# Editing a minibinder against a Sphingomonadales thioesterase domain

A tryptophan on a short strand was the landmark of this site on the target, a thioesterase domain-containing protein from Sphingomonadales. The site also took in the loops flanking that strand, a helix bearing a proline and a glutamate, and part of the C-terminal tail.

Target sequence: MAEGPWAGWSCWTDTAPGTFLDSAIGTSYSRSDAADRATVMLESRPSHANRLGLLHGGLLAAFADHAYFAALAAMGRPEQAAAVTVDLGMQYCGSGKIGPVLRAEVELLRETGRLMFLRLTVFQDDDLIAASNATVRKAPEARKPLSK

Starting minibinder, 93 residues: SERRRRLERLRREHKRLAERGARWLEALERGEADEAEAERIIRALKEVARAFGLPDEDLAAYVTQQMHMAASQRGVPVSKENLARLYELARRL

Modelled complex:
């Protein structure tokens, strides 16, 4: 039987020591909501705080950037792990707290042959913390990968 | 299109391998894991990841995360110690 509050979610943990995901962001969880929507959750922790003890704006931007890729995988696009963010916009709508879970609600707006356009909104409970948009460029297609 | 069909085949293979990896991680948590099976899964997932365009230096972390994600989706908790063991095996292969 499933255990814990995150049973059934995809767990995002980077096990390589010293990586940005491991050291700065921490473990997050993703779930598909639809073909073009996903939810990404991050448990906040003291290291995410700015000098005032509120969520650091840099942490929110890093979480948003990560959440786009976690969401794409949840939406059935695991190959987009090789993609790169071309631009990322952040609007800091409210002060975030340490303690409550961050919830990113992610939407894939449009996918072309080379680009993906996304947006997301970050909440803690019902409090709006941030909004974001991003353009992601797909990796060039690799040649004959399974024949080697 | 031909590109779409190839991508769809890669996605299916990725999913099968990740799920096989999840079952291997479940066995590891029980102390029953077969290392030769892990090596087969890891090598195959690396090939799919290369086809996705991931660089070689990212493959061990990618495979570890994908197997862990699949285990999490099955409700199988995996210890940090066993994830580190998987990562070190993947890094060596």
């Amino acid at each position: 039987m499933a255990e814990g509050p995150w049973a059934g979610w995809s767990c995002w943990t980077d096990t390589a020591p010293g990586t940005f995901l491991d050291s700065a962001i921490g473990t997050s969880y993703s779930r598909s909501d639809a073909a073009d929507r996903a939810t990404v959750m991050l448990e906040s922790r003291p290291s995410h705080a700015n000098r005032l003890g509120l969520l650091h704006g840099g942490l929110l931007a890093a979480f948003a950037d990560h959440a786009y890729f976690a969401a794409l995988a949840a939406m059935g696009r695991p190959e987009q792990a090789a993609a790169v963010t071309v631009d990322l916009g952040m609007q800091y709508c409210g002060s975030g707290k340490i303690g409550p879970v961050l919830r990113a609600e992610v939407e894939l707006l449009r996918e072309t042959g080379r680009l993906m356009f996304l947006r997301l909104t970050v909440f803690q409970d019902d409090d709006l913390i941030a909004a974001s948009n991003a353009t992601v460029r797909k990796a060039p297609e690799a040649r004959k990968p399974l024949s080697k | 299109s031909e590109r779409r069909r190839r991508l769809e085949r890669l996605r299916r293979e990725h999913k099968r391998l990740a799920e096989r990896g999840a079952r291997w991680l479940e066995a590891l948590e029980r102390g029953e894991a077969d290392e030769a099976e892990a090596e087969r899964i890891i090598r195959a997932l690396k090939e799919v990841a290369r086809a996705f365009g991931l660089p070689d230096e990212d493959l061990a972390a990618y495979v570890t995360q994908q197997m862990h994600m699949a285990a999490s989706q099955r409700g199988v908790p995996v210890s940090k110690e066993n994830l580190a063991r998987l990562y070190e095996l993947a890094r060596r292969l």

The binder's third helix lay along the target strand from S10 to W12. Its first and second helices met target P78 and E79, and the start of the first reached target E141. Each step edited the template, meaning the best design up to that point. All structures and effects described here came from computation, and none from experiment.

## Step 1: L54→V + Q65→L + M69→T

With L54→V + Q65→L + M69→T, predicted binding was far weaker, and the edits were dropped. In the template, binder loop residue L54 rested on target A82. On the third helix, Q65 hydrogen-bonded to the backbone of target C11 and lay against target W12, while M69 covered target S10 and W12.

The variant could not be placed reliably on the target. Leucine cannot make glutamine's side-chain hydrogen bond, and valine and threonine are shorter than the residues they replaced, so any of the edits could have contributed.

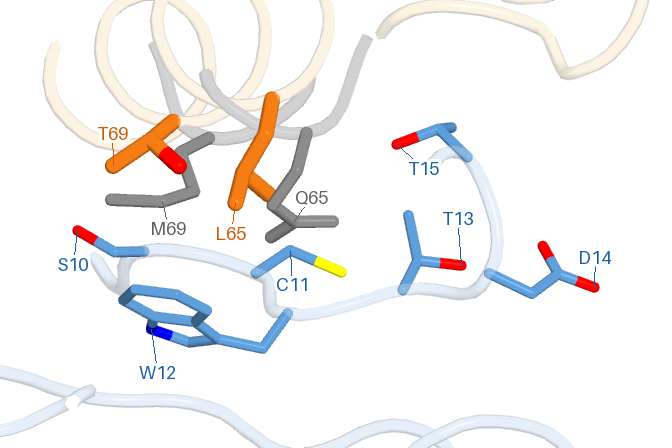
Binder edits Q65→L and M69→T, with old side chains in gray, new ones in orange and target S10 through T15 in blue. The close-ups each come from a single predicted structure, whose polar contacts are dashed; some don't hold up in repeat predictions, and the text doesn't count them.

## Step 2: F52→L

Predicted affinity fell sharply with F52→L. From the binder's second helix, the phenylalanine had pressed against target P78 and E79, and without it no dependable complex emerged. Aromatic rings stack well on proline, so the site probably needed a broad, flat face that leucine, though also hydrophobic, could not supply. F52 stayed.

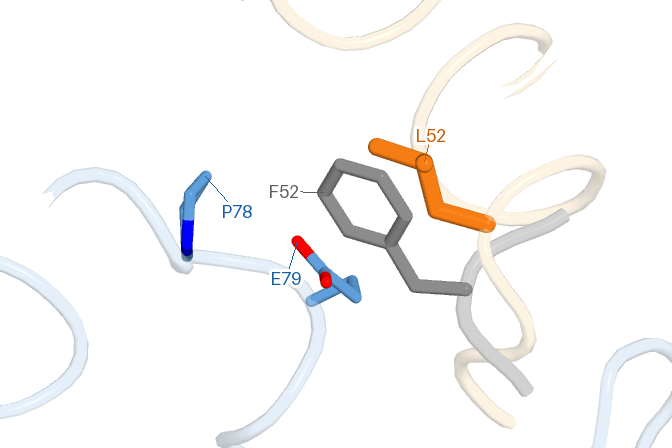
Binder edit F52→L beside target P78 and E79.

## Step 3: R12→A

R12→A left computed binding about level and was not adopted. Neither arginine nor alanine at this position in the binder's first helix made lasting contact with the target. Both suit a helix, which may explain why removing the long, charged side chain mattered so little.

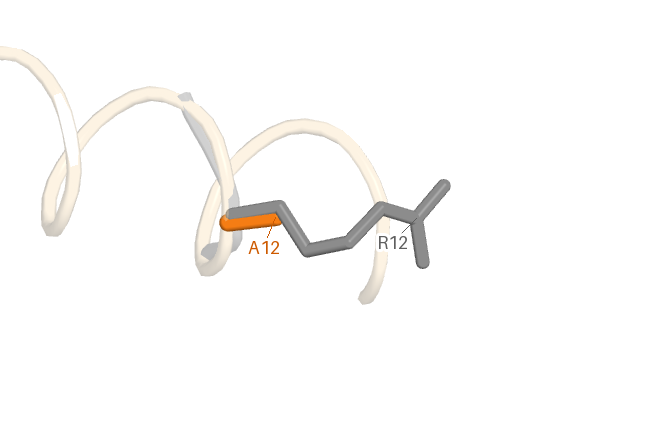
Binder edit R12→A, with no target residue near enough to draw.

## Step 4: H14→N

Predicted binding was stronger with H14→N, which entered the template. This residue in the binder's first helix lay against target P78 both before and after, so the contacts did not explain the gain. The smaller amide may simply have fitted beside the proline more comfortably than the imidazole ring.

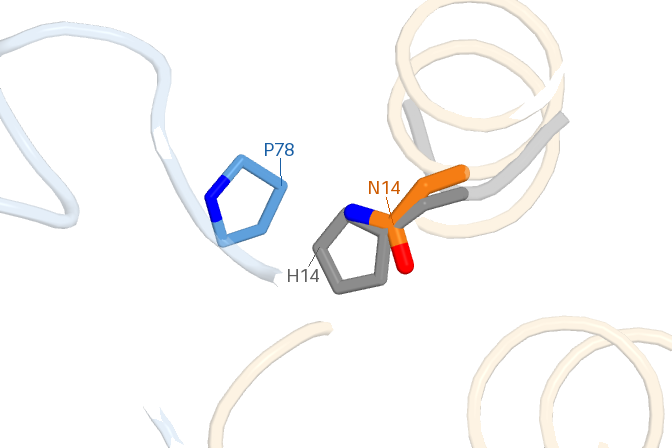
Binder edit H14→N next to target P78.

## Step 5: L83→Y

L83→Y sent computed binding down steeply and was discarded. The leucine, on the binder's fourth helix, had sat against target T15, whereas the tyrosine variant found no convincing position on the target. A larger, stiffer side chain may have crowded that target loop or the binder's own helices.

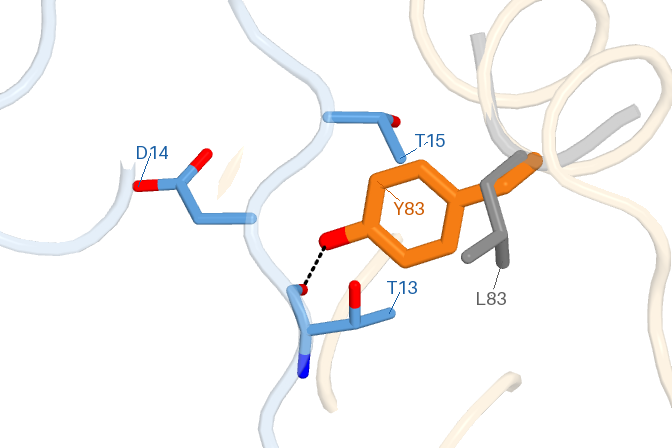
Binder edit L83→Y with target T13, D14 and T15.

## Step 6: Y87→E

Predicted affinity fell with Y87→E, so the tyrosine remained. On the binder's fourth helix, it had only grazed target T15. Glutamate gained a hydrogen bond to that threonine but brought a negative charge close to target D14, and a backbone hydrogen bond between binder Q73 and target G8 disappeared. Repulsion and the lost bond plausibly outweighed the new contact.

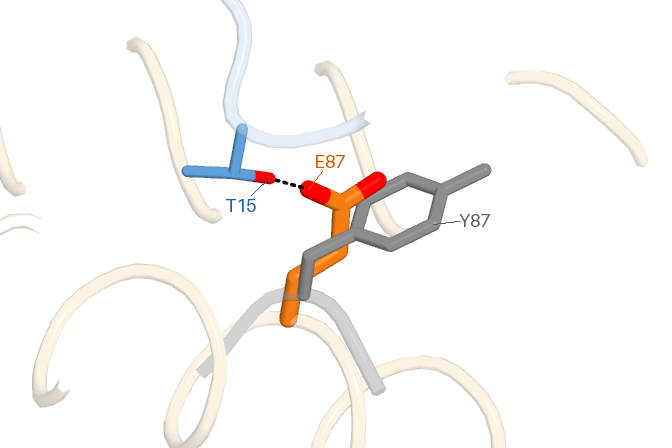
Binder edit Y87→E beside target T15.

## Step 7: R11→K + K80→Y + L83→Q

The combination R11→K + K80→Y + L83→Q made predicted binding much weaker and was set aside. Binder R11, on the first helix, had formed a salt bridge with target E79, hydrogen-bonded to the backbone of target G76 and leaned on target P78, despite the like charge of target R77 nearby. On the binder's fourth helix, K80 had brushed target D22 and L83 had met target T15.

The new arrangement was too uncertain to read. Lysine keeps the charge but lacks arginine's branched set of hydrogen-bond donors, and glutamine puts a polar group where leucine was hydrophobic. Their effects could not be separated from each other or from that of the tyrosine.

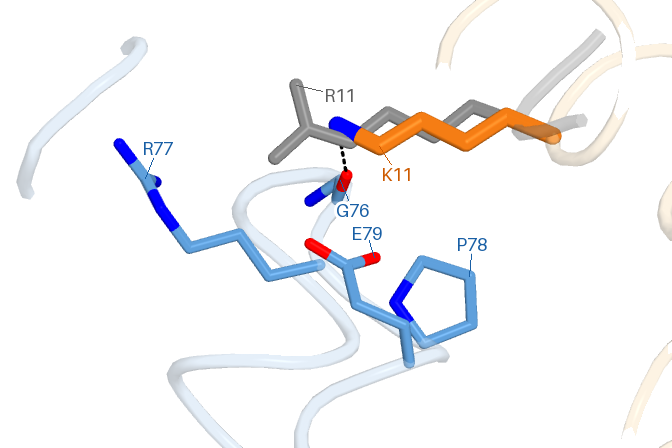
Binder edit R11→K with target G76, R77, P78 and E79.

## Step 8: P77→V

Computed binding went up with P77→V, and the valine was carried forward alongside N14. The proline, in the loop between the binder's third and fourth helices, had no persistent target contact, while valine lightly touched target G4. So faint a contact seemed an incomplete explanation. Releasing proline's backbone constraint may also have helped the loop settle beside the target's N-terminal segment.

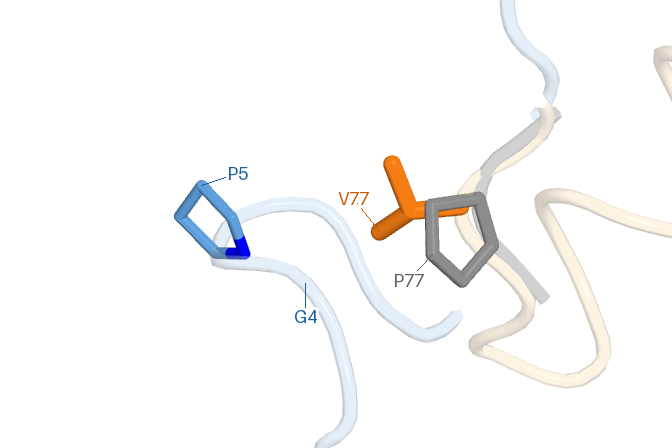
Binder edit P77→V near target G4 and P5.

## Step 9: A38→G

A38→G brought a large fall in predicted affinity and was rejected. Neither residue at this position in the binder's second helix held a contact with the target, yet binder R11 lost its packing against target P78. Glycine tends to destabilize helices, so the edit may have loosened the scaffold that positioned the interface.

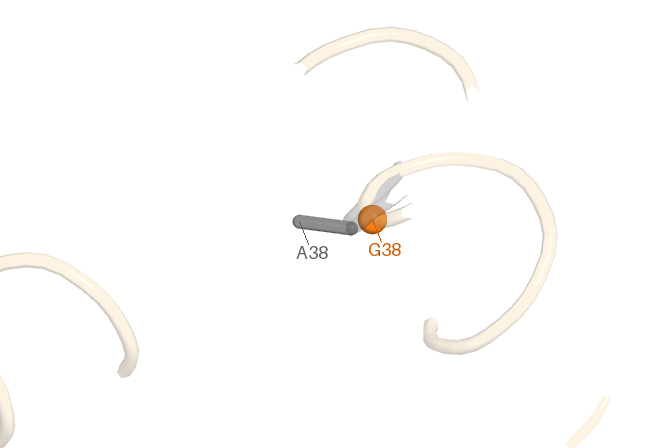
Binder edit A38→G, with no target residue within drawing distance.

## Step 10: R30→F + M69→Y + G75→Y

After R30→F + M69→Y + G75→Y, computed binding was far lower, and the template stood. Binder R30, on the first helix, had skimmed target M1, and binder M69 had lain over target S10 and W12. The binder's loop residue G75 had shared a backbone hydrogen bond with target G4.

No trustworthy bound structure was obtained. A rigid ring might not have fitted where flexible methionine did, and replacing glycine might have strained the loop, but no single edit could be blamed.

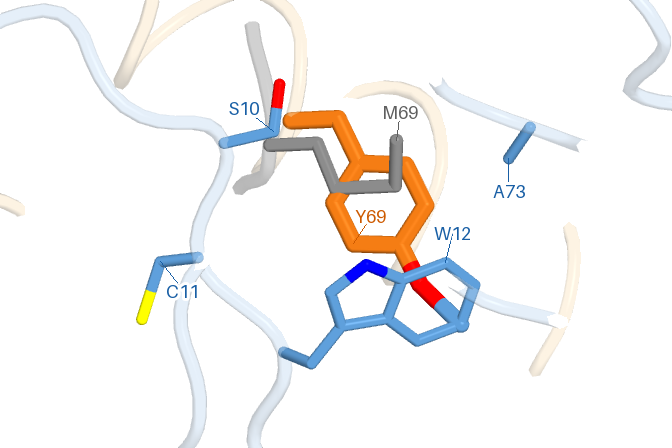
Binder edit M69→Y among target S10, C11, W12 and A73.

## Step 11: L86→A

Predicted binding weakened with L86→A, and the template was unchanged. This position on the binder's fourth helix had no stable target contact with either side chain, so the interface offered no explanation. Lost packing within the binder was one possibility, at least in this sequence background.

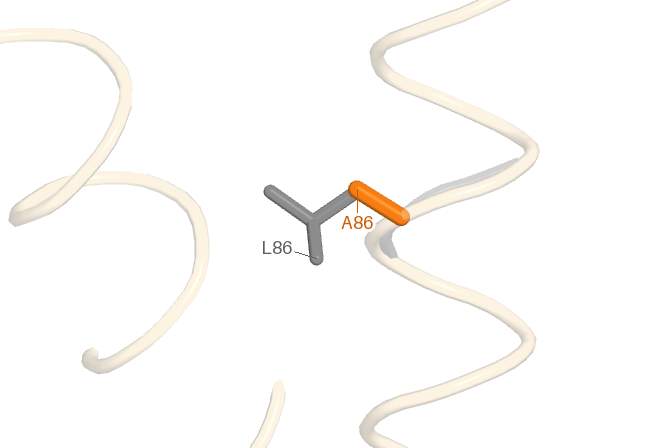
Binder edit L86→A, with no target residue close enough to show.

## Step 12: L7→H

With L7→H, predicted affinity fell a long way, and leucine was retained. From the binder's first helix, it had rested against target E79, whereas histidine lay against target E141 instead. A contact with the tail was apparently a poor exchange for one with the helix, where leucine may have helped shelter the salt bridge between binder R11 and target E79.

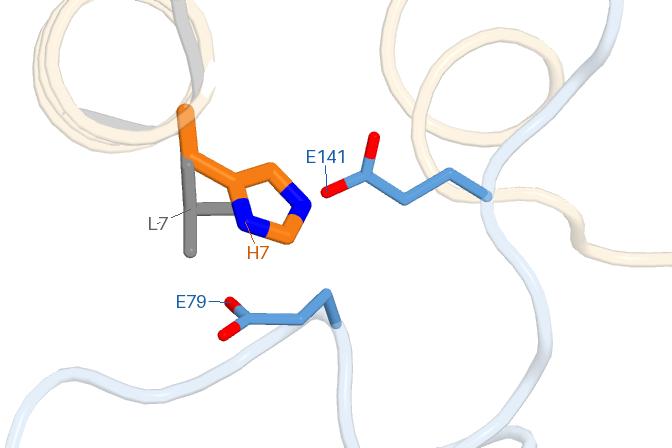
Binder edit L7→H with target E79 and E141.

## Step 13: Y62→Q

Computed binding went down with Y62→Q, which was not kept. The tyrosine on the binder's third helix had packed against target A81, but glutamine made only glancing contact with target P78 and A81. Binder R11 and N14 also lost their packing on target P78. The ring's bulk therefore seemed to support the fit of the whole patch around that proline.

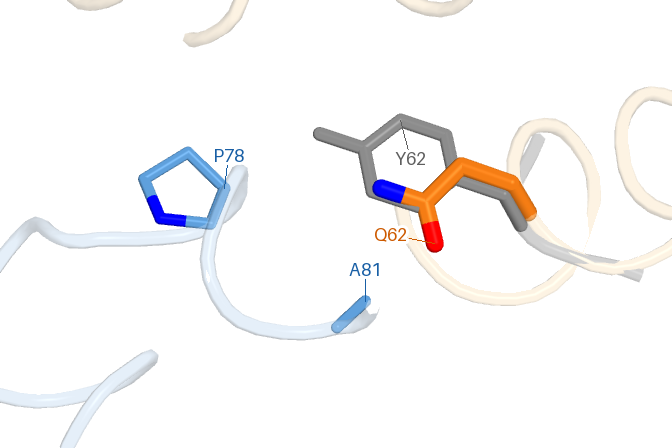
Binder edit Y62→Q near target P78 and A81.

## Step 14: H68→N + V77→P + Y87→H

H68→N + V77→P + Y87→H gave weaker predicted binding, and none of the edits was taken up. Binder H68, on the third helix, had pressed on target C11, while asparagine only brushed target C11 and T13. Restoring the binder's proline removed the light touch on target G4. Binder Y87, which in this template sat against target T15 and A16, gave way to a histidine that scarcely reached them.

Contact thus thinned at each position. Reversing step 8 probably cost something, although the share of each edit was unknown.

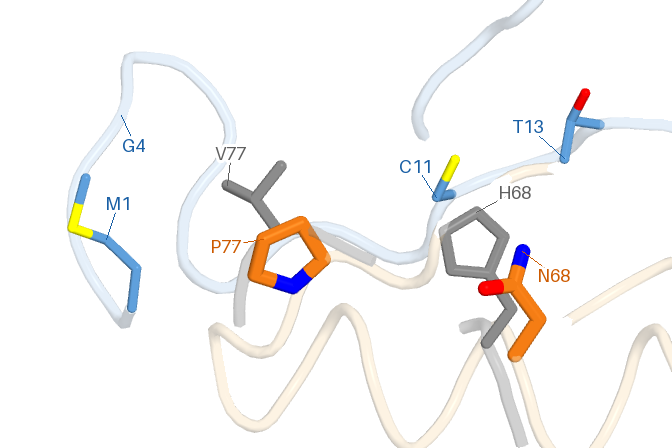
Binder edits H68→N and V77→P with target M1, G4, C11 and T13.

## Step 15: L7→Y

Predicted affinity dropped heavily with L7→Y, so leucine again stayed. Its contact with target E79 had no clear successor, because the variant lacked a credible binding mode. Together with step 12, this suggested that the space suited an aliphatic side chain better than a ring with polar atoms.

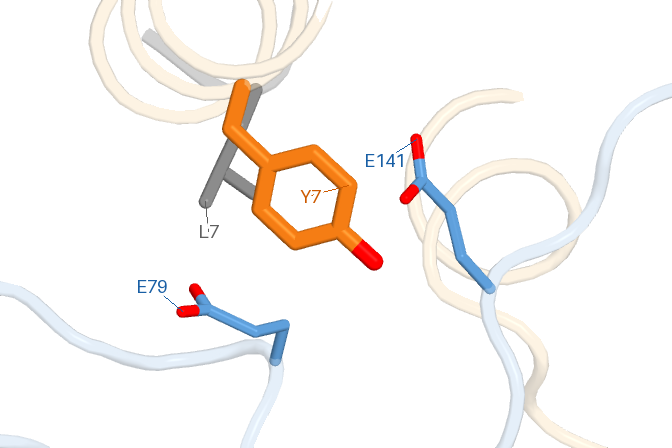
Binder edit L7→Y beside target E79 and E141.

## Step 16: R40→E + D58→Q + L86→A

Predicted affinity rose with R40→E + D58→Q + L86→A, and all three edits joined the template. They lay on the binder's second, third and fourth helices respectively. None engaged the target steadily before or after, leaving the gain unexplained by contacts.

Since L86→A alone had weakened predicted binding, the benefit presumably came from one or both of its companions, or from the combination. Altered charge balance or helix stability within the binder could have played a part.

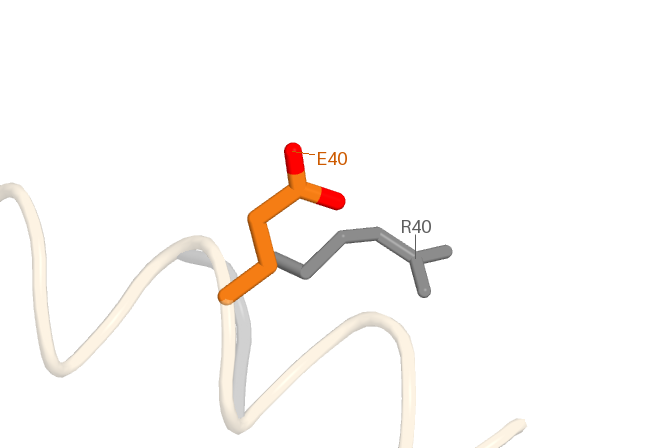
Binder edit R40→E, with no target residue near enough to appear.

## Step 17: Y87→R

Y87→R made little difference to computed binding, and the template kept its tyrosine. Arginine still lay against target T15 but no longer against target A16, and binder T64 lost its packing on target T15. Those contacts appeared dispensable or compensated. The contrast with glutamate in step 6 suggested that charge near target D14 mattered more here than an aromatic ring.

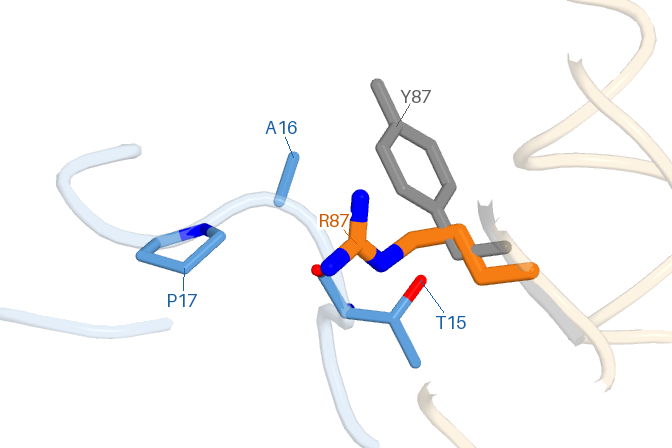
Binder edit Y87→R with target T15, A16 and P17.

## The design with H14→N + R40→E + D58→Q + P77→V + L86→A

The best design was the template from step 16. Its predicted binding was far stronger than that of the starting design, and its interface was modelled with confidence.

Final sequence: SERRRRLERLRRENKRLAERGARWLEALERGEADEAEAEEIIRALKEVARAFGLPDEQLAAYVTQQMHMAASQRGVVVSKENLARAYELARRL

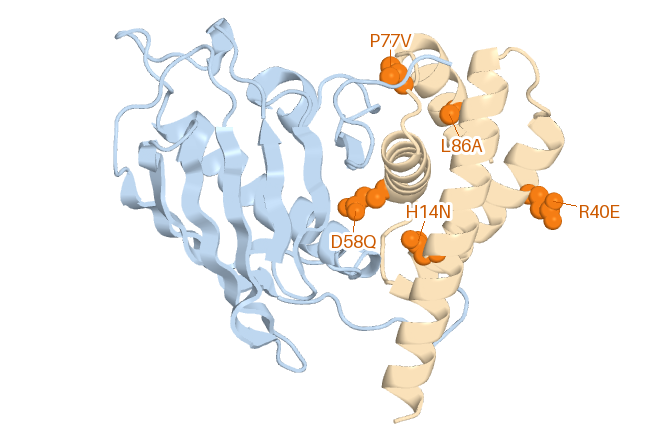
The whole final complex, with the target in pale blue, the binder in pale orange and side chains that differ from the start as orange spheres.

## What the predictions favored

Around target P78 and E79, the predictions favored an aliphatic leucine at binder position 7, aromatic rings at 52 and 62, and asparagine over histidine at 14, each supported by single edits. Binder R11 supplied a salt bridge and a hydrogen bond to the target backbone, and binder L54 covered target A81 and A82, though neither was edited alone.

Along the strand bearing target W12, the best design used binder Q65, S72 and Q73 for hydrogen bonds, mostly to the target backbone, and binder H68 and M69 for packing. Evidence for these side chains came only from contacts and combined edits. Near target T15, the predictions preferred leucine to tyrosine at binder position 83 and accepted tyrosine or arginine at 87. Valine was preferred to proline at binder loop position 77.

The changes to avoid were polar rings at binder position 7, smaller nonaromatic side chains at 52 or 62, added bulk at 83, an acid at 87 near target D14, and glycine at 38, where even a position away from the interface carried a large predicted cost.